The target is a rhodanese domain-containing protein from Nostoc.

Target sequence: MKLIKRSGYGLRNIALSLIQYLISSKFGNISKITTTEFAEWLLDATKPQPLVLDARSQVEYDVSHIQTAVRVDPLAPDFTALLSGSHNTPIVVYCSVGYRSAKIAQQLKNLGFPQVFNLSGGIFQWANEGRPIFKDDTSPVTLVHPYDAMWGNLLKYQYRDKSNHIN

Starting nanobody, numbered sequentially along the chain: QVQLVETGGGLVQAGGSLRLSCAASGNIAGIQAYGWFRQAPGKQRELVAAINRRGNTLYADSVKGRFTISRDNTKGSVYLQMNSLKPEDTAVYYCAALSEDPDFELKMYWGRGTQVTVSS

Predicted complex (target, then binder):
């Protein structure tokens, strides 16, 4: 069993502290859901299941995503399909660490959706906890797109997709 | 695209005061938050104080009431006023910034740090 490297652990916690501060101070009006709460929700057959939105780029999504997640483009979001459907369905939005998804959650709240949650820690924390991720809805995988070299340090090395994501 | 330079560190006796400055240059329009971090010998680097664009602040419990973070939005400057300094405040202090580029992507930038030494 490999231990987490001390330097990597320290850098991961340092960057996350300022990121979490920014998210909390800028988007304090957005409801949060923890990875533990979200995982429990997904496994609870007695509850209505949330619509899960992935607020990452197509390249990030194609490496892996949380099961059932539908991508919303963080640069040019299109909510037309959501607006034509029921507003009663709960929505959970995630991205790598929670910043882009907080913006999407705010937009959905402004459009009148009553139950919108931002996944705290995003797919990075989800993956670091060893939780299920998929390349499509049926192909379980373990690697996550690291976003870039700096943010990739927030992913444990064993979960970090290493194929040509530098730049 | 953002450079951060800390100044104002030095040697001070316990109970004294120092004011750290962080000058941000380059593409500073996208900066969403600044933080002051510190790293004492043999310890992990920790967030000491943070400030966002609207002036919302956060402090580590160990410095509340003694330290004040502030910023000059027009100059891209961030300050840390440190009063009632204690020997346990001895550390290298780092300025950091989170910047949003036009593609909604956060970038984190670090200064090189400035040494603060508090003698008993």
């Amino acid at each position: 069993m490999k231990l987490i490297k001390r330097s990597g652990y320290g850098l991961r916690n340092i960057a996350l502290s300022l990121i979490q501060y920014l998210i909390s101070s800028k988007f304090g009006n957005i409801s949060k859901i923890t990875t533990t709460e979200f995982a429990e929700w997904l496994l609870d057959a007695t509850k209505p299941q949330p619509l899960v939105l992935d607020a990452r780029s197509q390249v990030e999504y194609d490496v892996s995503h949380i099961q059932t997640a539908v991508r919303v483009d963080p640069l040019a979001p299109d909510f037309t399909a959501l607006l034509s459907g029921s507003h009663n369905t709960p929505i959970v939005v995630y991205c790598s660490v929670g910043y882009r998804s907080a913006k999407i959650a705010q937009q959905l709240k402004n459009l009148g959706f009553p139950q919108v949650f931002n996944l705290s820690g995003g797919i990075f924390q989800w993956a670091n906890e060893g939780r299920p991720i998929f390349k499509d809805d049926t192909s379980p995988v373990t690697l996550v797109h690291p976003y870039d070299a700096m943010w990739g340090n927030l992913l444990k090395y064993q979960y970090r997709d290493k194929s040509n994501h530098i730049n | 695209q953002v450079q951060l330079v800390e100044t104002g560190g030095g040697l001070v006796q316990a109970g004294g005061s120092l004011r750290l400055s962080c000058a941000a240059s380059g593409n500073i329009a996208g900066i969403q938050a600044y933080g002051w971090f510190r790293q004492a010998p043999g310890k992990q680097r920790e967030l000491v104080a943070a400030i966002n664009r609207r002036g919302n602040t956060l402090y580590a419990d160990s410095v509340k009431g003694r330290f004040t973070i502030s910023r000059d939005n027009t100059k891209g400057s961030v300050y840390l006023q440190m009063n009632s300094l204690k020997p346990e405040d001895t550390a290298v202090y780092y300025c950091a910034a989170l910047s949003e580029d036009p593609d909604f992507e956060l970038k984190m930038y670090w200064g090189r740090g400035t040494q603060v030494t508090v003698s008993s």

Every structure and outcome here reflects a computed view of the interface, not a laboratory measurement.

The first candidate changes the binder's Tyr34 to Trp, Gly35 to Glu and Glu105 to Asp. Its predicted interaction with the target suffers badly, and no reliable pose emerges. In the parent sequence, CDR1 positions 34 and 35 only graze the target's Leu18, while Glu105 in CDR3 rests against the target's Tyr147. Adding bulk and charge beside a leucine may be costly, though the shorter Asp could also contribute.

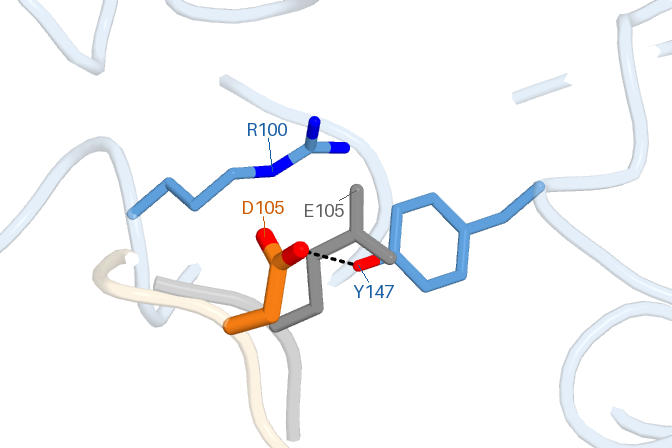
Glu105 to Asp near the target's Arg100 and Tyr147, with the old side chain gray, the new one orange and target residues blue. Here and below, any dashes link polar atoms that lie close in one sampled model; the discussion ignores those that don't recur across predictions.

The next candidate combines Phe104 to Asp, Glu105 to Thr and Leu106 to Trp. With these in place, the binder is predicted to fall far below the parent sequence, with no dependable placement. Phe104 lies against the target's Pro74, Leu75 and Lys103. Leu106 contacts the target's Leu22, Tyr99 and Trp151, and hydrogen bonds to Trp151 through the backbone. A large indole may not fit that enclosed site.

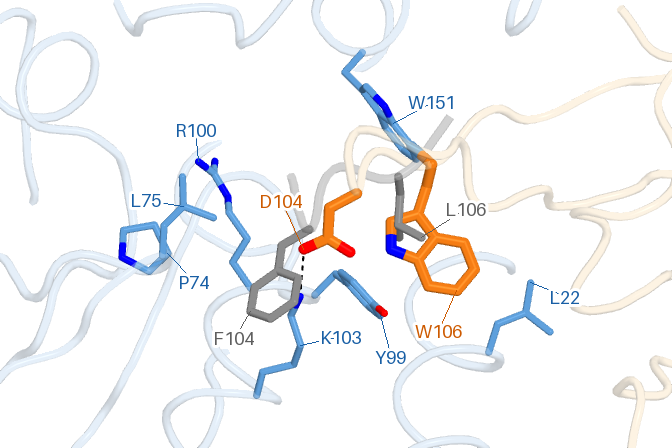
Leu106 to Trp and Phe104 to Asp, with the target's Leu22, Pro74, Leu75, Tyr99, Lys103 and Trp151.

Another candidate carries Asn56 to Glu, Glu105 to Pro and Leu106 to Pro. Following these replacements, the modelled complex is much less stable and its geometry is uncertain. Asn56 in CDR2 has a backbone hydrogen bond with the target's Tyr21. Proline restricts the backbone and lacks an amide hydrogen, so two in succession could distort CDR3 and break the bond from position 106 to the target's Trp151.

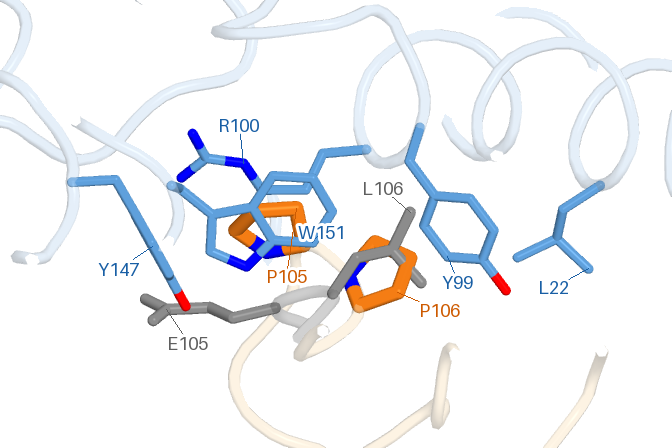
Leu106 to Pro and Glu105 to Pro, with the target's Leu22, Tyr99, Tyr147 and Trp151.

Once Ala33 to Thr, Tyr34 to Gly and Leu98 to Phe are introduced, the nanobody becomes a far weaker binder in prediction, without a convincing pose. Ala33 touches the target's Leu22, and Leu98 in CDR3 nestles among the target's Leu18, Ile19, Leu22 and Trp151. Phe keeps the hydrophobic character but may have the wrong shape, and losing the Tyr34 ring could loosen the nanobody's own fold.

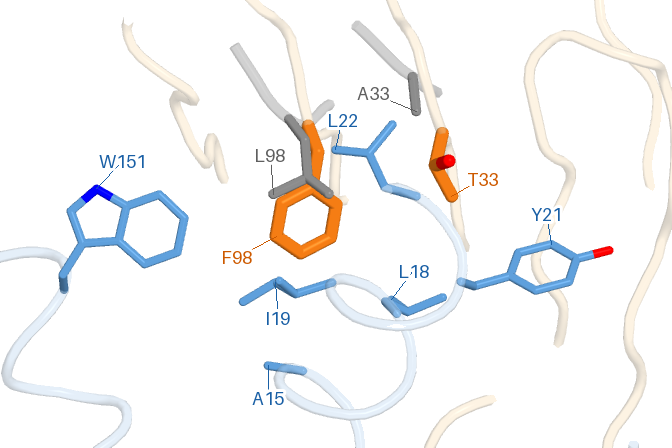
Leu98 to Phe and Ala33 to Thr, with the target's Leu18, Ile19, Tyr21, Leu22 and Trp151.

For the candidate with Ala96 to Leu, Glu105 to Thr and Leu106 to Asn, the computed interaction suffers heavily and the binder cannot be placed with confidence. Ala96, at the base of CDR3, only brushes the target's Leu18, and Leu might crowd it. Asn resembles Leu106 in size but brings a polar amide to the target's Leu22, Tyr99 and Trp151, suggesting that size alone is not enough there.

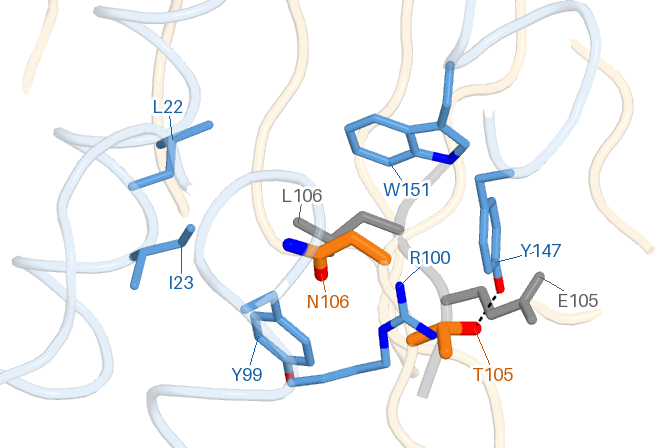
Leu106 to Asn and Glu105 to Thr, with the target's Leu22, Ile23, Tyr99, Tyr147 and Trp151.

With Ile51 to Val, Leu98 to His and Pro102 to Lys in place, the binder is expected to underperform the parent sequence by a wide margin, and its pose is unresolved. Ile51 and Pro102 hardly reach the target, at Tyr21 and Leu75 respectively. Leu98 has much more to lose, making a polar imidazole in its hydrophobic site a plausible cause, although removing proline could also relax the loop.

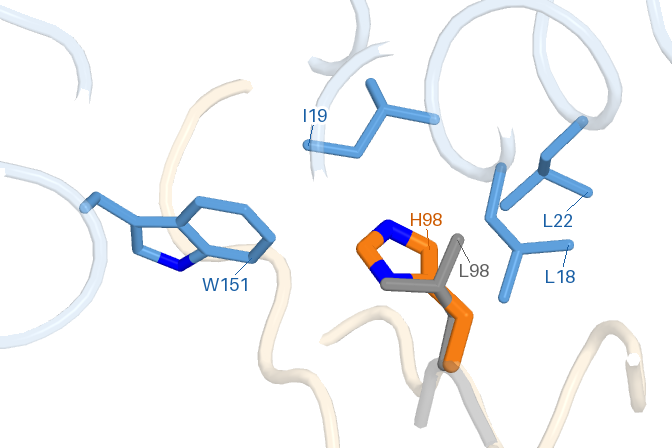
Leu98 to His, laid onto the parent's pose, with the target's Leu18, Ile19, Leu22 and Trp151.

Following Ile51 to Met, Phe104 to Trp and Met108 to Val, the predicted complex is far less stable, with no trustworthy arrangement. Met108 reaches the target's Ala15, Leu18, Met150 and Trp151, a span that short, branched Val probably cannot cover. Trp also demands more room than Phe104 beside the target's Pro74 and Leu75.

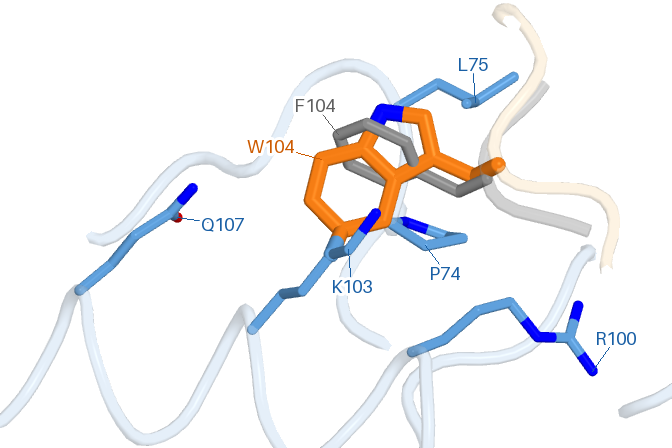
Phe104 to Trp, with the target's Pro74, Leu75, Arg100, Lys103 and Gln107.

Introducing Asn52 to Asp, Leu58 to Ile and Leu98 to Tyr makes the nanobody a much weaker predicted binder with no settled pose. Asn52 and Leu58 both lie against the target's Tyr21, and Asn52 also hydrogen bonds to the target's Ser25. Asp keeps the shape of Asn but gives up its side-chain hydrogen bond donor. Tyr puts another ring at position 98, where space may be limited.

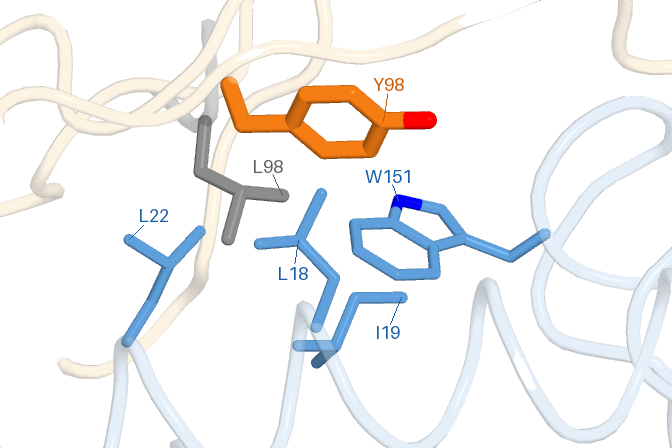
Leu98 to Tyr, with the target's Leu18, Ile19, Leu22 and Trp151.

The next candidate brings together Asp103 to Arg, Glu105 to Ala and Lys107 to Arg. Its predicted interaction with the target benefits. Asp103 contacted the target's Leu75, whereas Arg103 packs against and hydrogen bonds with the target's Tyr147 and Asn167, the latter through its backbone. Ala105 keeps its contact with Tyr147, and the binder's Asp101 gains a hydrogen bond to that tyrosine. Arg107 leans on the target's Met150, in place of the Lys107 salt bridge to the target's Asp148.

The longer reach of Arg103 and the removal of two acids from a loop near Asp148 may both help, but their effects cannot be separated. This candidate becomes the parent sequence.

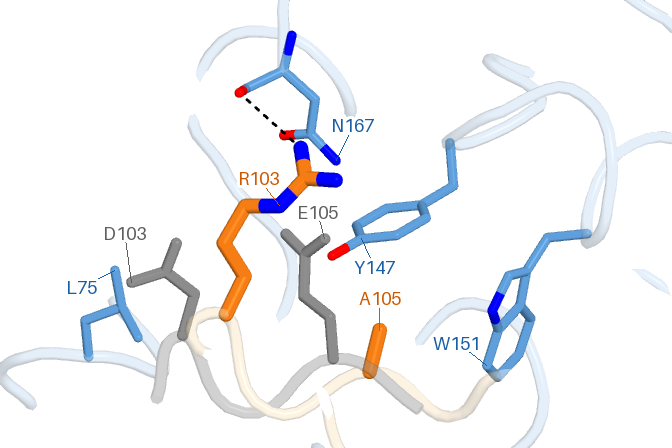
Asp103 to Arg and Glu105 to Ala, with the target's Leu75, Tyr147, Trp151 and Asn167.

With Ala50 to Asp, Asn52 to Pro and Leu98 to Trp, the modelled binder trails the new parent sequence badly and finds no reliable pose. Ala50 and Asn52 both meet the target's Tyr21. Asp may bury a charge there, while Pro cannot reproduce the side-chain hydrogen bonding of Asn. Trp is probably too large for the space beside the target's Leu18, Ile19 and Leu22.

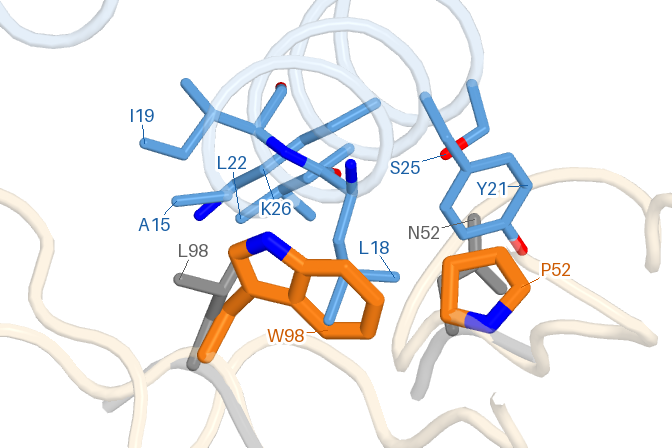
Leu98 to Trp and Asn52 to Pro, laid onto the parent's pose, with the target's Leu18, Ile19, Tyr21, Leu22 and Ser25.

After Ala50 to Val, Asn56 to Tyr and Thr57 to Leu, the complex is computed to be much less stable, and its arrangement is unclear. In this parent, Asn56 hydrogen bonds to the target's Tyr21 and touches the target's Ser25, while Thr57 is peripheral. All three replacements add bulk near Tyr21, which may leave its ring too little room.

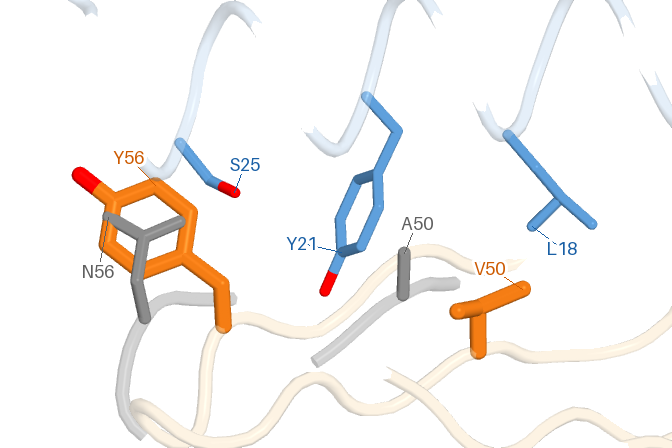
Asn56 to Tyr and Ala50 to Val, with the target's Leu18, Tyr21 and Ser25.

Once Ala33 to Ser, Ile51 to Arg and Ala96 to Gly are made, predicted binding becomes far weaker and no pose is convincing. Only Ala33 has a substantial contact, with the target's Leu22, so contacts explain little here. Position 51 usually points into a nanobody's core, where Arg could disturb the support for CDR2.

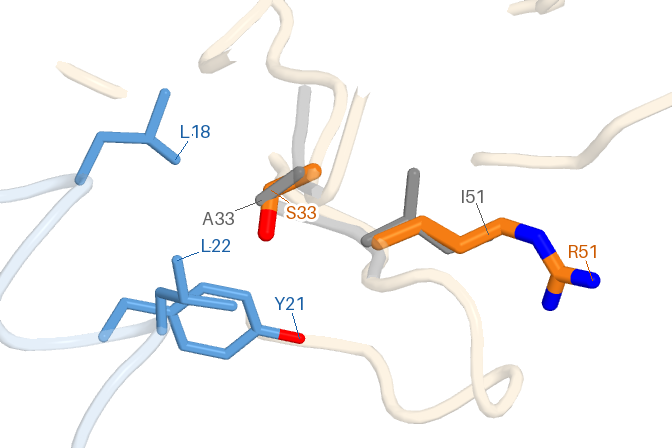
Ala33 to Ser and Ile51 to Arg, with the target's Leu18, Tyr21 and Leu22.

Another candidate has Ala50 to Tyr, Asn52 to Ile and Asp101 to Lys. The modelled interaction suffers severely, leaving the binder's position in doubt. Tyr may crowd the target's Tyr21, and Ile has no polar group to offer the target's Ser25. Lys reverses the charge at position 101 and probably forfeits the hydrogen bond to the target's Tyr147.

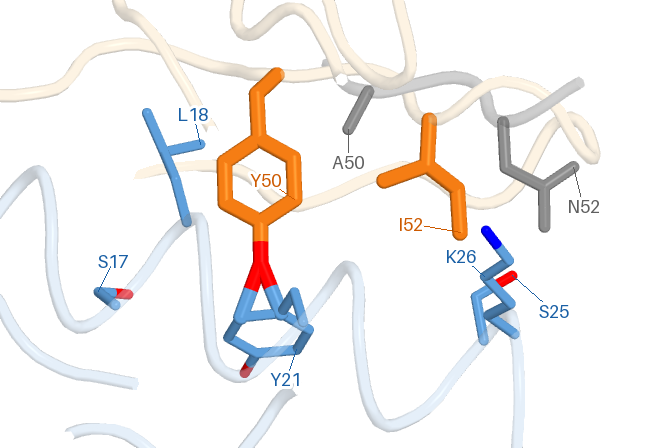
Asn52 to Ile and Ala50 to Tyr, with the target's Ser17, Leu18, Tyr21, Ser25 and Lys26.

With Tyr34 to Leu, Gly35 to Val and Met108 to Phe in place, the binder is predicted to do far worse than the parent sequence. Leu34 makes no consistent contact, but Val35 now packs against the target's Leu18. Phe108 keeps Leu18 and trades the target's Ala15 for Met150 and Trp151. Elsewhere, the binder's Arg45, Leu47 and Leu98 lose the target's Ile14, Ser17 and Ile19 respectively. Added bulk may lever that helix away, so local gains come at the expense of the wider fit.

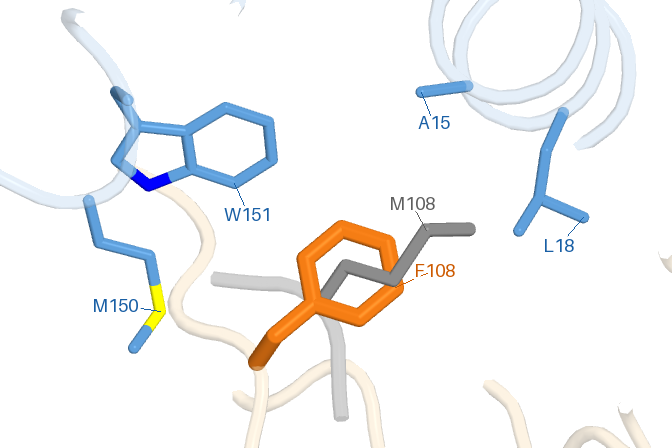
Met108 to Phe, with the target's Ala15, Leu18, Met150 and Trp151.

Following Tyr34 to Asp, Thr57 to Tyr and Phe104 to Ile, the predicted complex is less stable. Positions 34 and 57 remain marginal, while Ile104 gives up the target's Leu75 and Lys103 and only skims Tyr147. The binder's Ala33 gains contact with the target's Tyr21, and Ala105 gains a backbone hydrogen bond with Tyr147. However, the binder's Asp101 loses its bond to Tyr147, Arg103 its bond to the target's Asn167, and Glu100 a salt bridge to the target's Lys26. This suggests a less favorable CDR3 arrangement.

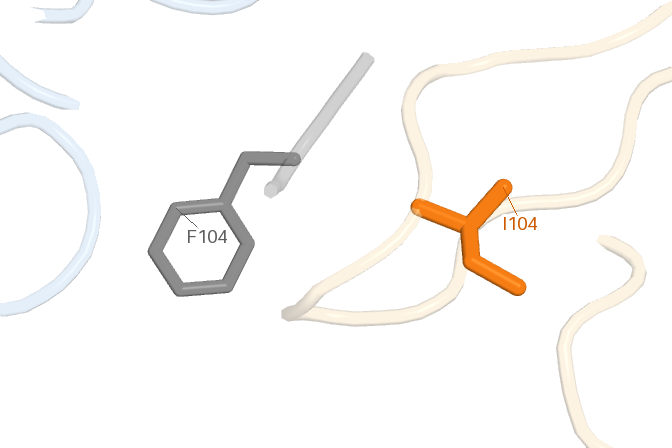
Phe104 to Ile, with the parent laid onto the new pose and no target residue near enough to draw.

Once Gln32 to Glu, Leu58 to Asn and Phe104 to Gly are introduced, the nanobody becomes a tighter predicted binder. Glu32 in CDR1 stays against the target's Leu22 and turns a hydrogen bond with the target's Lys26 into a salt bridge, while the binder's Glu100 loses its own bridge to that lysine. Asn58 still contacts the target's Tyr21, now joined by the binder's Ala33.

Gly104 exchanges the ring's packing for a backbone hydrogen bond with the target's Lys103, perhaps because glycine lets the loop bend closer. No single replacement can take the credit, and all three enter the parent sequence.

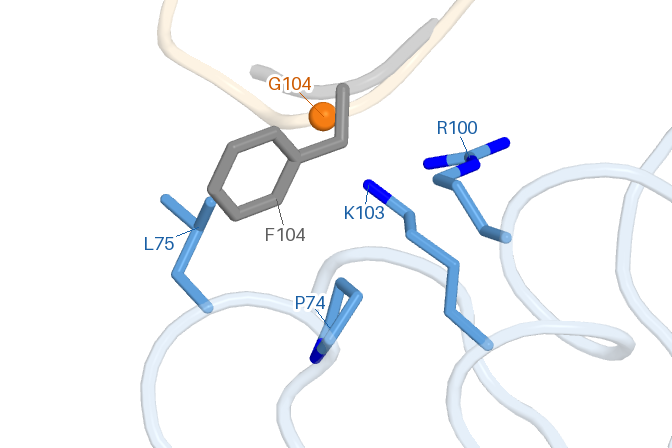
Phe104 to Gly, with the target's Pro74, Leu75, Arg100 and Lys103.

The next candidate combines Gly104 to Leu, Leu106 to Trp and Arg107 to Tyr. Its predicted interaction suffers greatly, with no dependable pose. Leu may restrict the backbone at position 104, and Trp may overfill the site of Leu106 among the target's Ile19, Leu22 and Tyr99. In this parent, Arg107 forms a salt bridge with the target's Asp148, which neutral Tyr cannot supply.

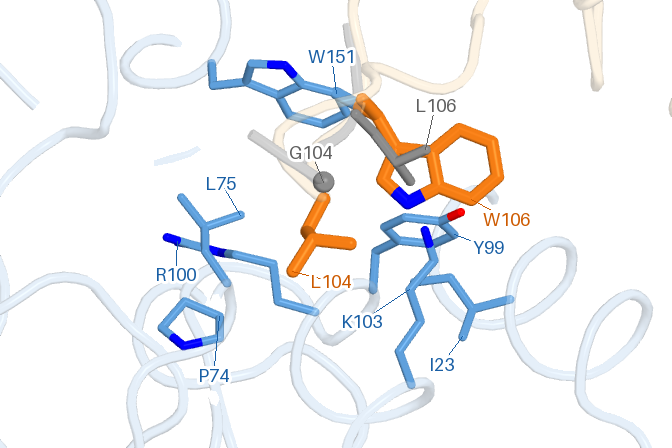
Leu106 to Trp and Gly104 to Leu, with the target's Ile23, Pro74, Leu75, Tyr99, Lys103 and Trp151.

The best design carries Gln32 to Glu, Leu58 to Asn, Asp103 to Arg, Phe104 to Gly, Glu105 to Ala and Lys107 to Arg. It is predicted to bind far better than the starting nanobody, with a confidently modelled interface.

Its sequence is: QVQLVETGGGLVQAGGSLRLSCAASGNIAGIEAYGWFRQAPGKQRELVAAINRRGNTNYADSVKGRFTISRDNTKGSVYLQMNSLKPEDTAVYYCAALSEDPRGALRMYWGRGTQVTVSS

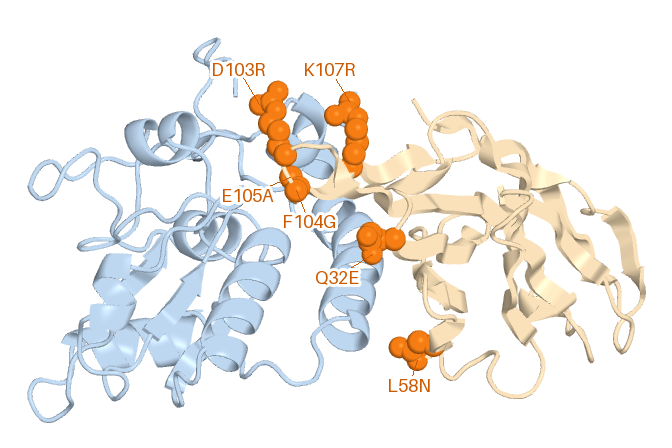
The whole final complex, with the target pale blue, the binder pale orange and side chains that differ from the start as orange spheres.

Against this target, the predictions favor a close hydrophobic fit along the helix bearing Ile14, Leu18, Ile19 and Leu22. The binder supplies it with leucines at 98 and 106 and flexible Met108, supported by framework residues Phe37, Arg45, Leu47 and Trp110. Around the target's Tyr21 and Ser25, they favor small alanines at binder positions 33 and 50 and hydrogen-bonding asparagines at 52 and 56, with Asn also accepted at 58.

At the rim, the predictions favor complementary charges: the binder's Glu32, Glu100 and Arg107 pair with the target's Lys26, Lys103 and Asp148 respectively. The binder's Asp101 and Ala105 meet the target's Tyr147, Arg103 reaches the target's Asn167, and Gly104 offers a backbone hydrogen bond.

They disfavor candidates with rings at binder position 98, bulky, polar or proline residues at 106, anything larger at 50, or the loss of Asn52. Changes at 34, 35 and 51 also appear only in poorer candidates, despite their minimal contact. Because every candidate changes several residues at once, these preferences are inferences from combinations.